Biochemist: The target is the BRCT domain of human microcephalin: MAAPILKDVVAYVEVWSSNGTENYSKTFTTQLVDMGAKVSKTFNKQVTHVIFKDGYQSTWDKAQKRGVKLVSVLWVEKCRTAGAHIDESLFPA

The starting antibody Fv, numbered sequentially along its heavy chain (HC) and light chain (LC), is: VH: QVQLQESGAGLVKPSETLSLTCGVAGGSVGDDDWSWIRQPPGKGLEWIGEIFAIGITNYNPSLKSRVTISVDTSKSQFSLKLSSVTAADTAVYYCARFGSGRRPRKSFAYWGQGTLVTVSS VL: DIQMTQSPSILSASVGDRVTITCRASQSIGSYLAWYQQKPGKAPTLVIYDATKLHSGVPSRFSGTESGTEFTLTISSLQPDDFATYYCQQQYSNSYTFGQGTKLEIK

Backbone model:
């Protein structure tokens, strides 16, 4: 098994289709867990990363206020393909 | 600020596969939902399907068995393949991105200029 | 599959007229409806999103309404640039169905 490249990540995943009717958060949850991240079902104080696409404005505002890293789904894919923890600032939400 | 441009063969023989590519400038093809739409000459608009990220696809049920949409993030492109075409598939084909979902919606819709594909024996 | 029925199919009007185009959904779609304008040989352009919200840069004479499954696009004082074909599109389901279109012609 490869090293858990995201072992220090506690993620909250809010990823929706553009029309808001399909929830894709489970797909990215599985990928994050496979890379060693913890995925929280709630946006609590332990969350270090929010994986965000077309989610709620309240989630966005809370993450900005707390200084939590708001990252795109592309960050998850880039970490997976590189087998490494990629700099979050390269893939902002 | 996002710019979309369709490319591909404008003539396809019956029973063959229609293949188009949409180049994306000013956006990230791997982060967003991308759609294909078509319009037969003199007729209305028909949504073909969409792709999100690494192969999450939704297709028009009437076309689903013949449609494949894919993304190439290294080339900033997404593509349409429509198999087993007939004259009924003659249309102007558009690539597009529609507005966003649950965040207060950003009012945007980006469409390519469209490309005519004719299916002719 | 959600069907979108537009009426009328053709609307003849004069500059200065108030015109209304109607779109009905076959089931509840919430406010997930867009209106597009299309001129010949051009791609459609967004007019209204979320049933009632005016897209940036669209003249204020355009407005949208929603009542149950009935949606309208209204142009309060028709201008020469407004003669075009108009489409509604439901964005509630992942089939993204368009109405069949309304051609707005000069009388």
């Amino acid at each position: 098994m490869a090293a858990p490249i995201l072992k220090d990540v506690v993620a909250y995943v809010e990823v929706w289709s553009s029309n808001g009717t399909e929830n894709y958060s489970k797909t990215f949850t599985t990928q994050l867990v496979d890379m060693g991240a913890k995925v929280s079902k709630t946006f609590n104080k332990q969350v270090t990363h929010v994986i965000f696409k077309d989610g709620y404005q309240s989630t966005w505002d809370k993450a900005q206020k707390r200084g939590v890293k708001l990252v795109s789904v592309l960050w998850v894919e880039k970490c997976r393909t590189a087998g490494a923890h990629i700099d979050e600032s390269l893939f902002p939400a | 600020q996002v710019q979309l441009q369709e490319s591909g063969a404008g003539l396809v023989k019956p029973s063959e596969t229609l293949s188009l590519t949409c180049g994306v400038a000013g956006g990230s093809v791997g982060d967003d939902d991308w759609s294909w739409i078509r319009q037969p000459p003199g007729k209305g608009l028909e949504w073909i399907g969409e792709i999100f990220a690494i192969g999450i696809t939704n297709y028009n049920p009437s076309l689903k068995s013949r449609v494949t949409i894919s993304v190439d993030t290294s080339k900033s492109q997404f593509s349409l393949k429509l198999s087993s075409v007939t004259a009924a598939d003659t249309a102007v084909y558009y690539c597009a991105r529609f507005g966003s979902g649950r965040r207060p919606r950003k009012s945007f819709a980006y469409w390519g200029q469209g490309t005519l594909v004719t299916v002719s024996s | 599959d959600i069907q979108m029925t537009q009426s009328p199919s053709i609307l003849s009007a004069s500059v200065g007229d108030r015109v209304t185009i109607t779109c009905r959904a076959s089931q509840s779609i919430g406010s997930y409806l867009a209106w597009y304008q299309q001129k010949p040989g051009k791609a459609p352009t967004l007019v209204i999103y979320d049933a009632t919200k005016l897209h940036s840069g669209v003249p204020s004479r355009f407005s949208g309404t929603e009542s149950g499954t009935e949606f309208t696009l209204t142009i309060s004082s028709l201008q020469p640039d407004d003669f075009a074909t108009y489409y509604c599109q439901q964005q509630y389901s992942n089939s993204y169905t368009f109405g069949q279109g309304t051609k707005l012609e000069i009388k």

Structural biologist: All structures and binding effects here are computed, not measured.

Biochemist: The first step changes R to M at HC position 103 and S to Q at LC position 93. What happens?

Structural biologist: The pair scores below the starting design, which remains the parent sequence. HC R103, in CDR-H3, lies against target Q57 and W60 and shares a backbone hydrogen bond with target G55, while LC S93 only grazes target N19. Losing the arginine is the likelier cost, but the variant cannot be placed reliably.

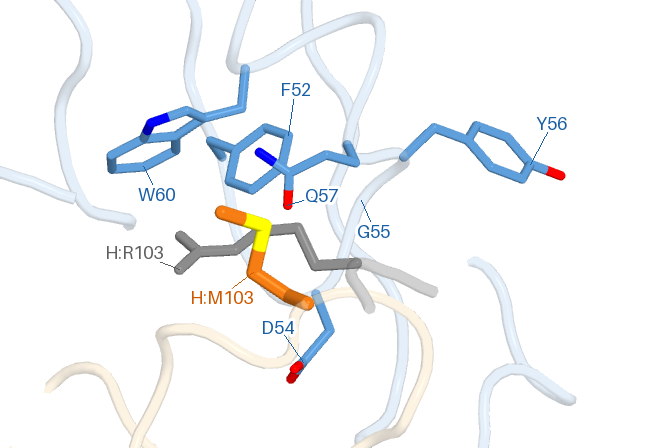
R to M at HC position 103 near target G55, Q57 and W60, with the old side chain gray, the new orange and target residues blue. In every panel, a dashed line is a polar contact in that particular model; the text goes by what most predictions agree on, which may be fewer bonds.

Biochemist: What about P to R at HC position 104?

Structural biologist: It scores about level with the parent sequence and is not kept. Neither side chain makes lasting target contact from this CDR-H3 position, and shifts elsewhere bring no net gain.

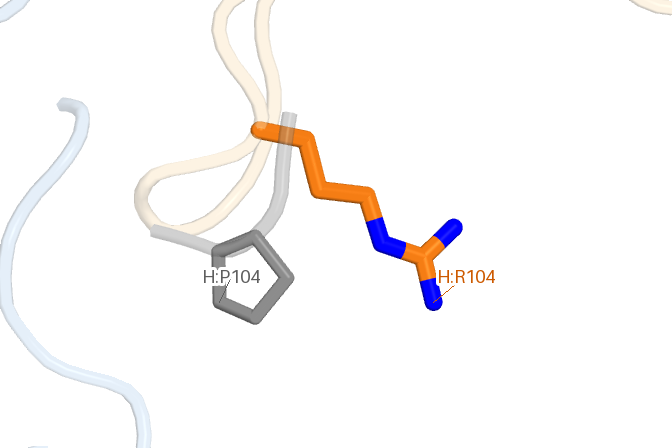
P to R at HC position 104, with the old binder overlaid on the new pose.

Biochemist: And D to S at HC position 32, with P to L at HC position 104?

Structural biologist: Predicted binding is essentially unchanged, so the parent sequence stays. In CDR-H1, HC S32 brushes target K53 where aspartate had no stable contact. HC L104, like the proline, does not engage the target.

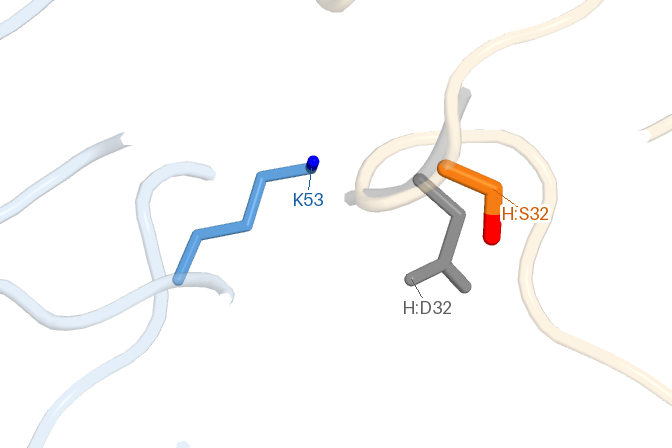
D to S at HC position 32, beside target K53.

Biochemist: How do Q to H at LC position 91 and Y to E at LC position 96 fare?

Structural biologist: They underperform in silico. Both original CDR-L3 residues hydrogen-bond to target N19, LC Q91 through its backbone, and LC Y96 also rests against it. Glutamate may be a poor substitute for that ring, although the new pose is uncertain and neither change is isolated.

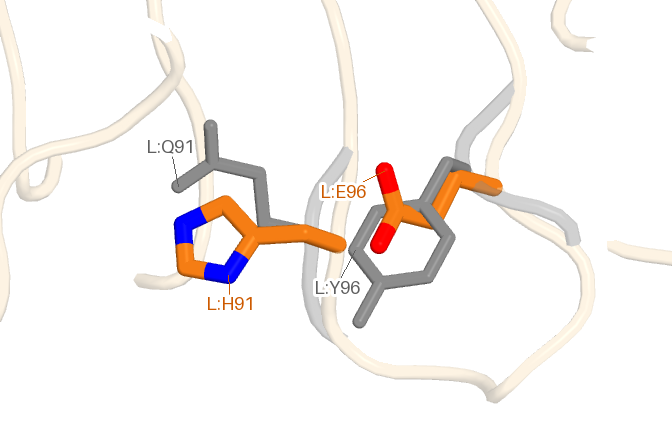
Q to H at LC position 91 and Y to E at LC position 96, with the old binder overlaid on the new pose.

Biochemist: What does G to Y at HC position 101 do?

Structural biologist: It scores about the same and is set aside. The CDR-H3 glycine skims target S18 and D54. Tyrosine adds a backbone hydrogen bond with target S18 and leans on target N19, but HC D33 and LC Y96 lose their packing there, suggesting an even trade.

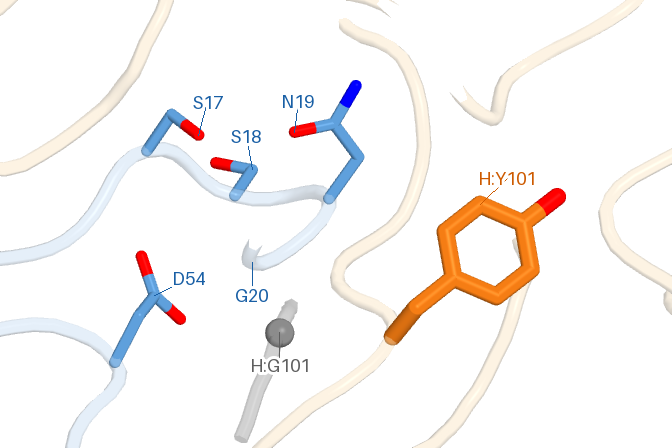
G to Y at HC position 101, near target S18, N19 and D54.

Biochemist: Suppose P to R at HC position 104 comes with S to G at HC position 107.

Structural biologist: That outperforms the parent sequence in silico, and both changes carry forward. HC R104 now just reaches target S18, position 107 stays out of contact, and LC N94 gains a hydrogen bond to target E22. Since arginine alone was neutral, glycine appears to matter in this pairing, perhaps by letting CDR-H3 bend differently.

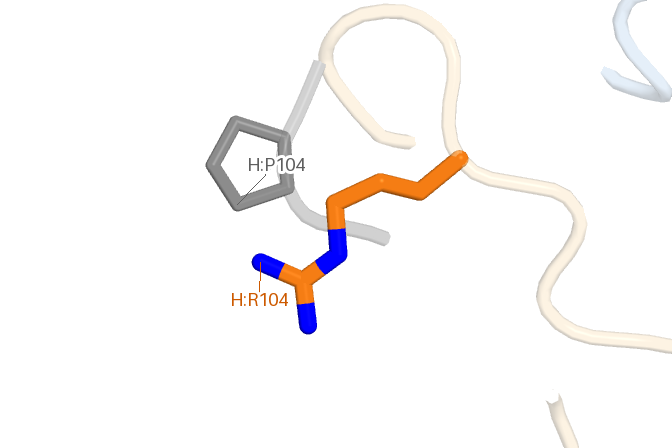
P to R at HC position 104, with the old binder superimposed on the new pose.

Biochemist: What about F to H at HC position 98 and R to L at HC position 104?

Structural biologist: The result is a poorer predicted binder. HC F98, in CDR-H3, covers target S18 and N19. Histidine touches and hydrogen-bonds to S18 but gives up N19, while leucine grazes S18 as arginine did. The larger, nonpolar ring may fit this loop better, though either change could contribute.

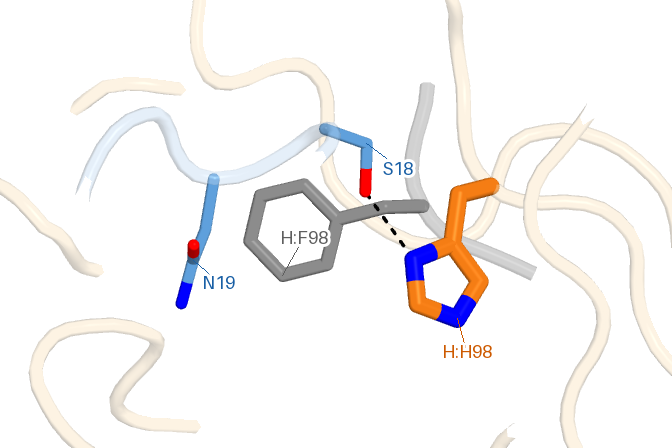
F to H at HC position 98, beside target S18 and N19.

Biochemist: And D to N at HC position 33, with R to T at HC position 105?

Structural biologist: Together they are predicted to weaken binding. HC D33 hydrogen-bonds to target S18 and forms a salt bridge with target K53. Asparagine hydrogen-bonds to both but loses the charge pairing and the bond to the S18 backbone. That plausibly outweighs the new packing of HC T105 against target N19.

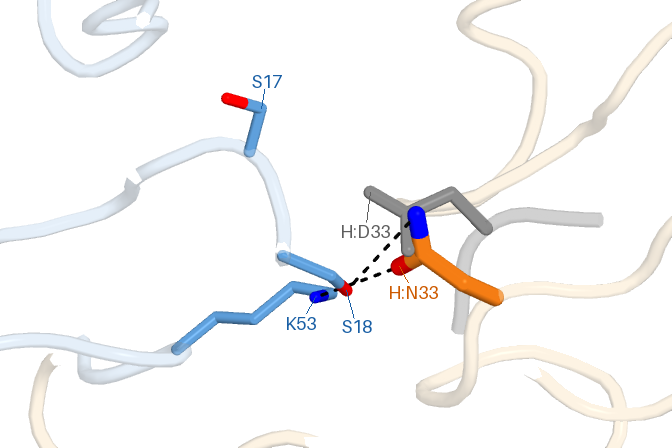
D to N at HC position 33, with target S17, S18 and K53.

Biochemist: What comes of S to H at HC position 100 and R to Y at HC position 105?

Structural biologist: This step scores far below the parent sequence. Neither original residue holds the target steadily, and the variant has no dependable pose, so contacts do not explain the drop.

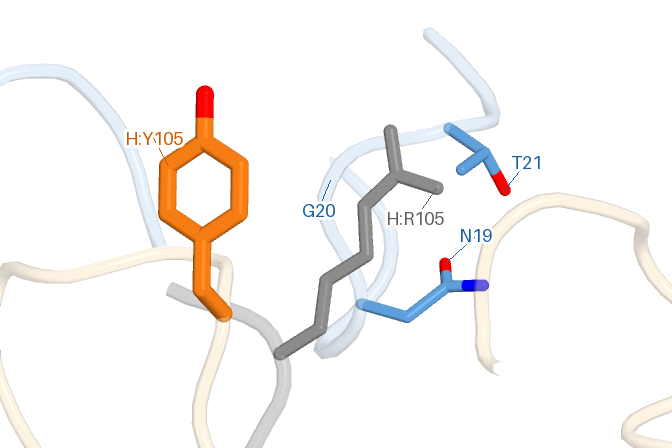
R to Y at HC position 105, near target N19, G20 and T21.

Biochemist: How about I to V at HC position 56 and F to Q at HC position 98?

Structural biologist: That is a much poorer predicted binder. HC I56, in CDR-H2, sits against target Y24 and F28, and HC F98 against target S18 and N19. Both changes remove nonpolar surface, possibly loosening two patches at once, but the new contacts are unresolved.

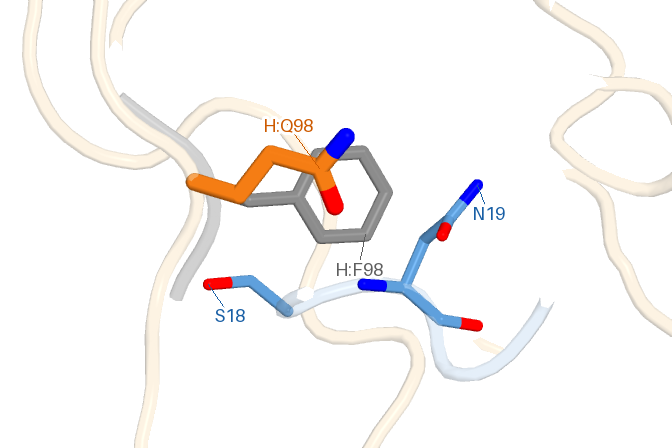
F to Q at HC position 98, beside target S18 and N19.

Biochemist: And R back to P at HC position 104, with S to T at LC position 95?

Structural biologist: The combination underperforms in silico. Proline gives up a glancing contact with target S18, and HC D33 loses a hydrogen bond to that serine, though other contacts appear. LC position 95, in CDR-L3, stays off the target, so the cause is unclear.

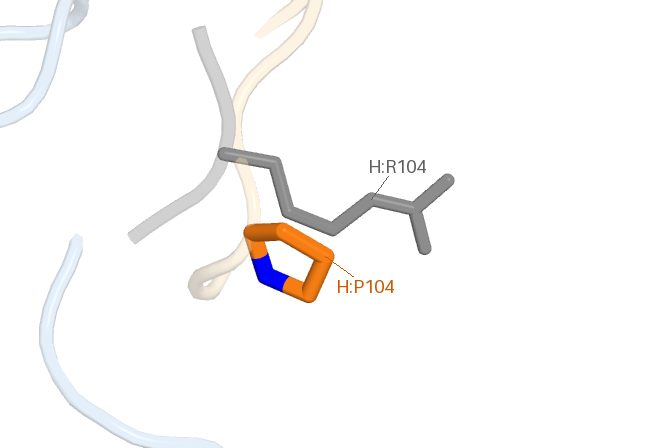
R to P at HC position 104.

Biochemist: What does D to Y at HC position 32 do?

Structural biologist: It scores on a par with the parent sequence and is not retained. Aspartate only skims target S18 and K53, and tyrosine finds no lasting partner, so little seems to be at stake.

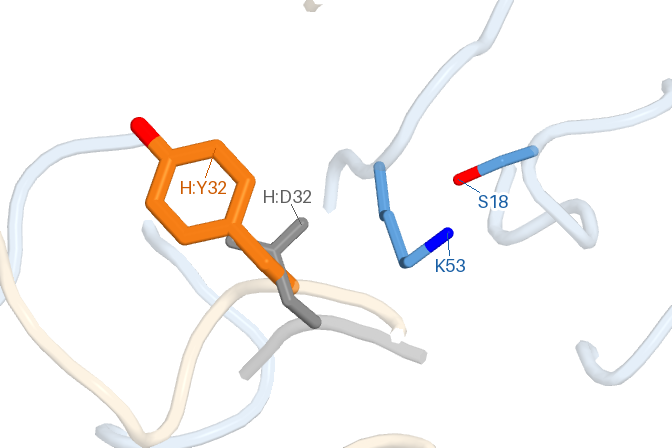
D to Y at HC position 32, near target S18 and K53.

Biochemist: And E to F at HC position 50?

Structural biologist: Predicted binding hardly moves, and the parent sequence stands. Whether acidic or aromatic, this CDR-H2 residue makes only marginal contact with target Y24.

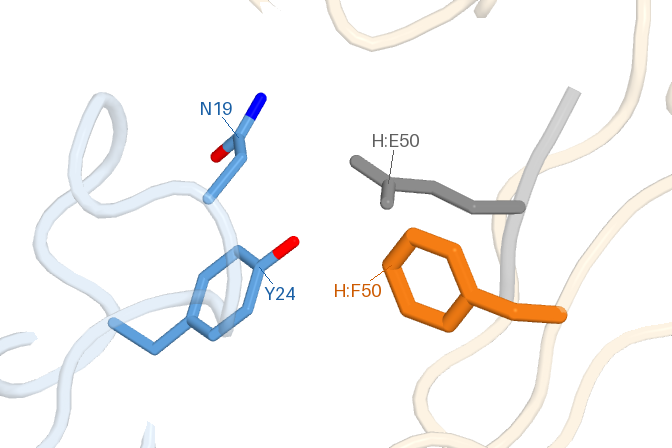
E to F at HC position 50, near target N19 and Y24.

Biochemist: What about F to H at HC position 98 with S to A at HC position 100?

Structural biologist: They are predicted to weaken binding sharply. No reliable pose emerges, but in the parent sequence HC F98 covers target S18 and N19, while HC S100 has no stable contact. All three replacements of F98 accompany losses, suggesting that its ring matters, although each comes with another change.

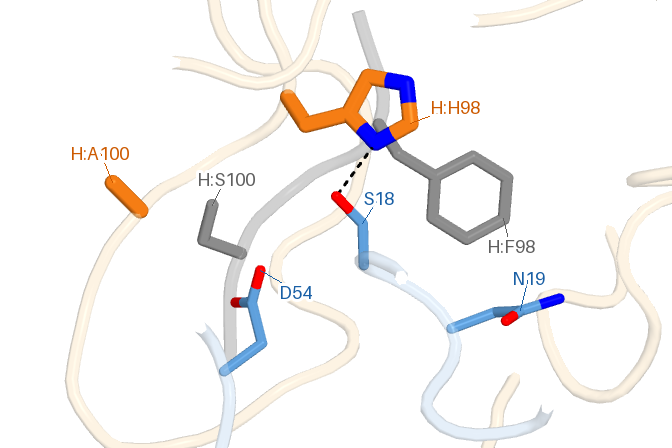
F to H at HC position 98 and S to A at HC position 100, with target S18, N19 and D54.

Biochemist: How does A to D at HC position 109 fare?

Structural biologist: It scores above the parent sequence and replaces it. Neither residue engages the target from the base of CDR-H3, so the effect is presumably indirect. CDR-H2 resettles, with HC A53 meeting target F28 and HC I54 meeting target L74. However, HC F52 loses some packing and HC D33 its salt bridge, so contacts alone do not explain the gain.

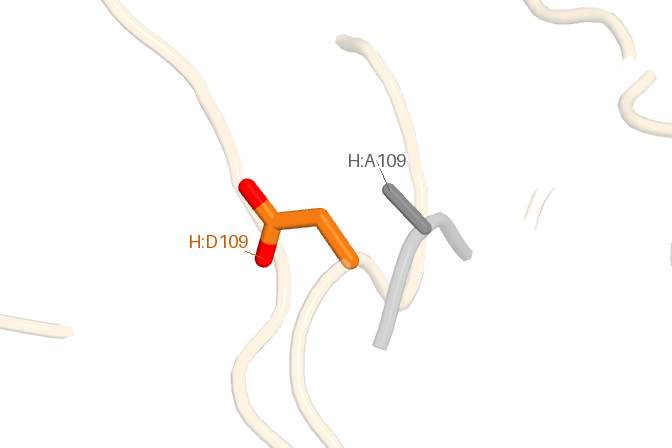
A to D at HC position 109.

Biochemist: And A to V at HC position 53, with S to T at LC position 95?

Structural biologist: That variant scores below the parent sequence. Valine extends alanine's contact with target F28 to V15, K53 and V73, while LC T95 stays clear. Meanwhile HC F52 loses target K53 and HC R103 loses target G20. The added packing may come at a price elsewhere, or the threonine, present in an earlier loss too, may be unfavorable.

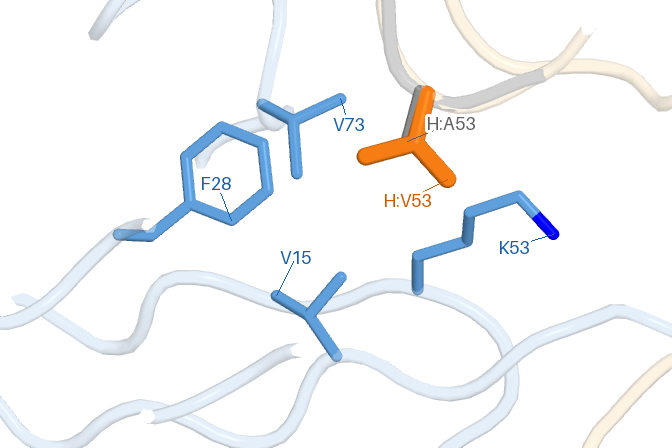
A to V at HC position 53, among target V15, F28, K53 and V73.

Biochemist: What happens with R to L at HC position 102 and R to I at HC position 103?

Structural biologist: The pair underperforms badly in silico. HC R102 lies against target F52, Q57 and W60. HC R103 spans target W16, G20 and D54 through Y56, with backbone hydrogen bonds to D54 and G55. Shorter, branched side chains probably cannot match that reach, though the variant's placement is uncertain.

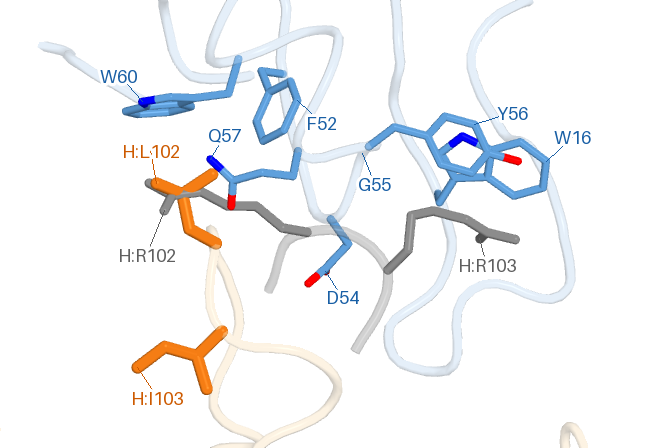
R to L at HC position 102 and R to I at HC position 103, near target W16, D54, Y56 and W60.

Biochemist: How about D to Y at HC position 32 with A to V at HC position 53?

Structural biologist: This is a better predicted binder and becomes the parent sequence. HC Y32 brushes target S18 and K53, which aspartate was no longer reaching. HC V53 trades alanine's packing on target F28 for light touches on F28, V73, L74 and E77. HC D33 rearranges its hydrogen bonds to target S18 and gains one to target Y24. Neither change brought a gain in its earlier setting, so the benefit may depend on context.

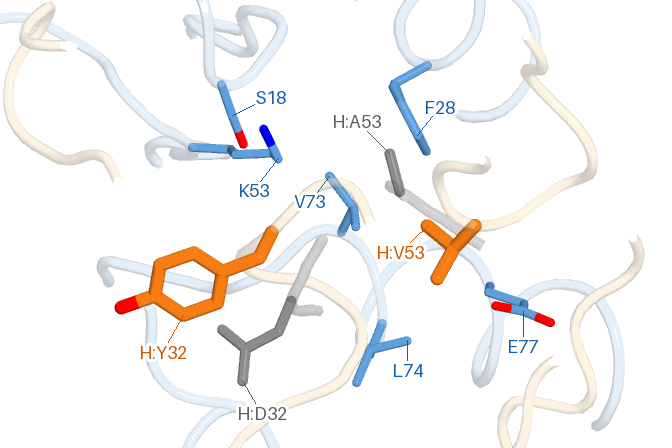
D to Y at HC position 32 and A to V at HC position 53, near target S18, F28, K53 and V73.

Biochemist: And I to V at HC position 56, with R to L at HC position 103?

Structural biologist: That scores far below the parent sequence. Valine keeps isoleucine's contact with target Y24, but leucine loses arginine's whole hold on target W16, D54, G55 and Y56. This points to HC R103, although the valine also appears in an earlier large loss and cannot be cleared.

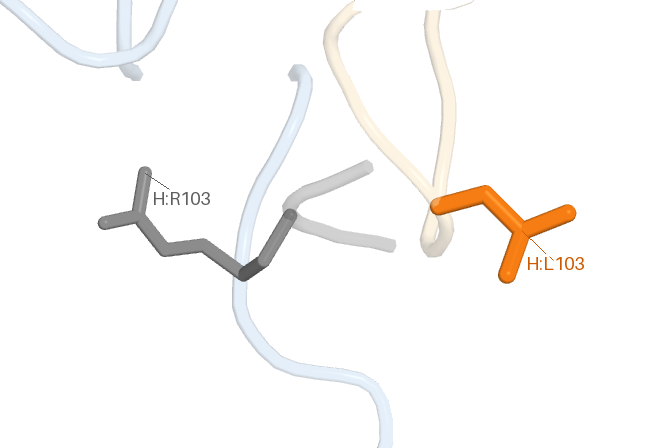
R to L at HC position 103, with the old binder overlaid on the new pose.

Biochemist: Which design is best overall?

Structural biologist: The one carrying HC Y32, V53, R104, G107 and D109 is a far better predicted binder than the start, with a confidently modelled interface. Its sequence is: VH: QVQLQESGAGLVKPSETLSLTCGVAGGSVGDYDWSWIRQPPGKGLEWIGEIFVIGITNYNPSLKSRVTISVDTSKSQFSLKLSSVTAADTAVYYCARFGSGRRRRKGFDYWGQGTLVTVSS VL: DIQMTQSPSILSASVGDRVTITCRASQSIGSYLAWYQQKPGKAPTLVIYDATKLHSGVPSRFSGTESGTEFTLTISSLQPDDFATYYCQQQYSNSYTFGQGTKLEIK

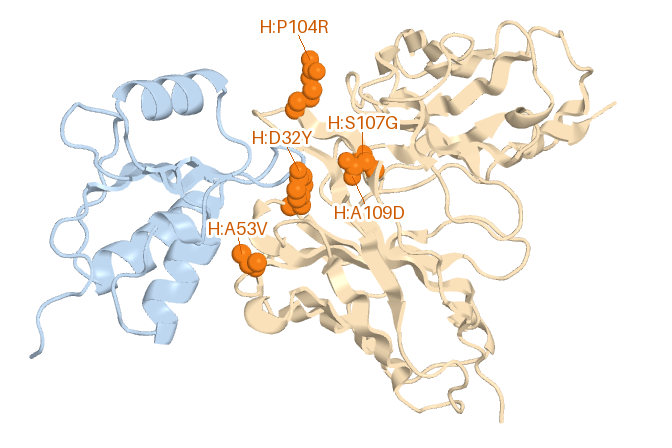
The whole final complex, with the target pale blue, the binder pale orange and changed side chains as orange spheres.

Biochemist: What does this target want from a binder?

Structural biologist: The predictions favor long arginines at HC positions 102 and 103, lying along target W16, D54 through Q57, and W60. They favor aspartate at HC position 33, which in the final design bonds to target S18 and Y24 and again pairs with K53. Aromatic HC F98 and LC Y96 cover the target's S18 and N19 loop, supported by hydrogen bonds from HC S100 and R105. Hydrophobic HC F52, I54 and I56 meet the patch around target Y24 and F28.

The predictions argue against swapping the arginine pair for nonpolar residues, neutralizing HC D33, or replacing HC F98 or LC Y96 with more polar side chains, though that evidence comes from paired changes. The predicted gains come from keeping this core and adjusting nearby loop positions that touch the target lightly or not at all.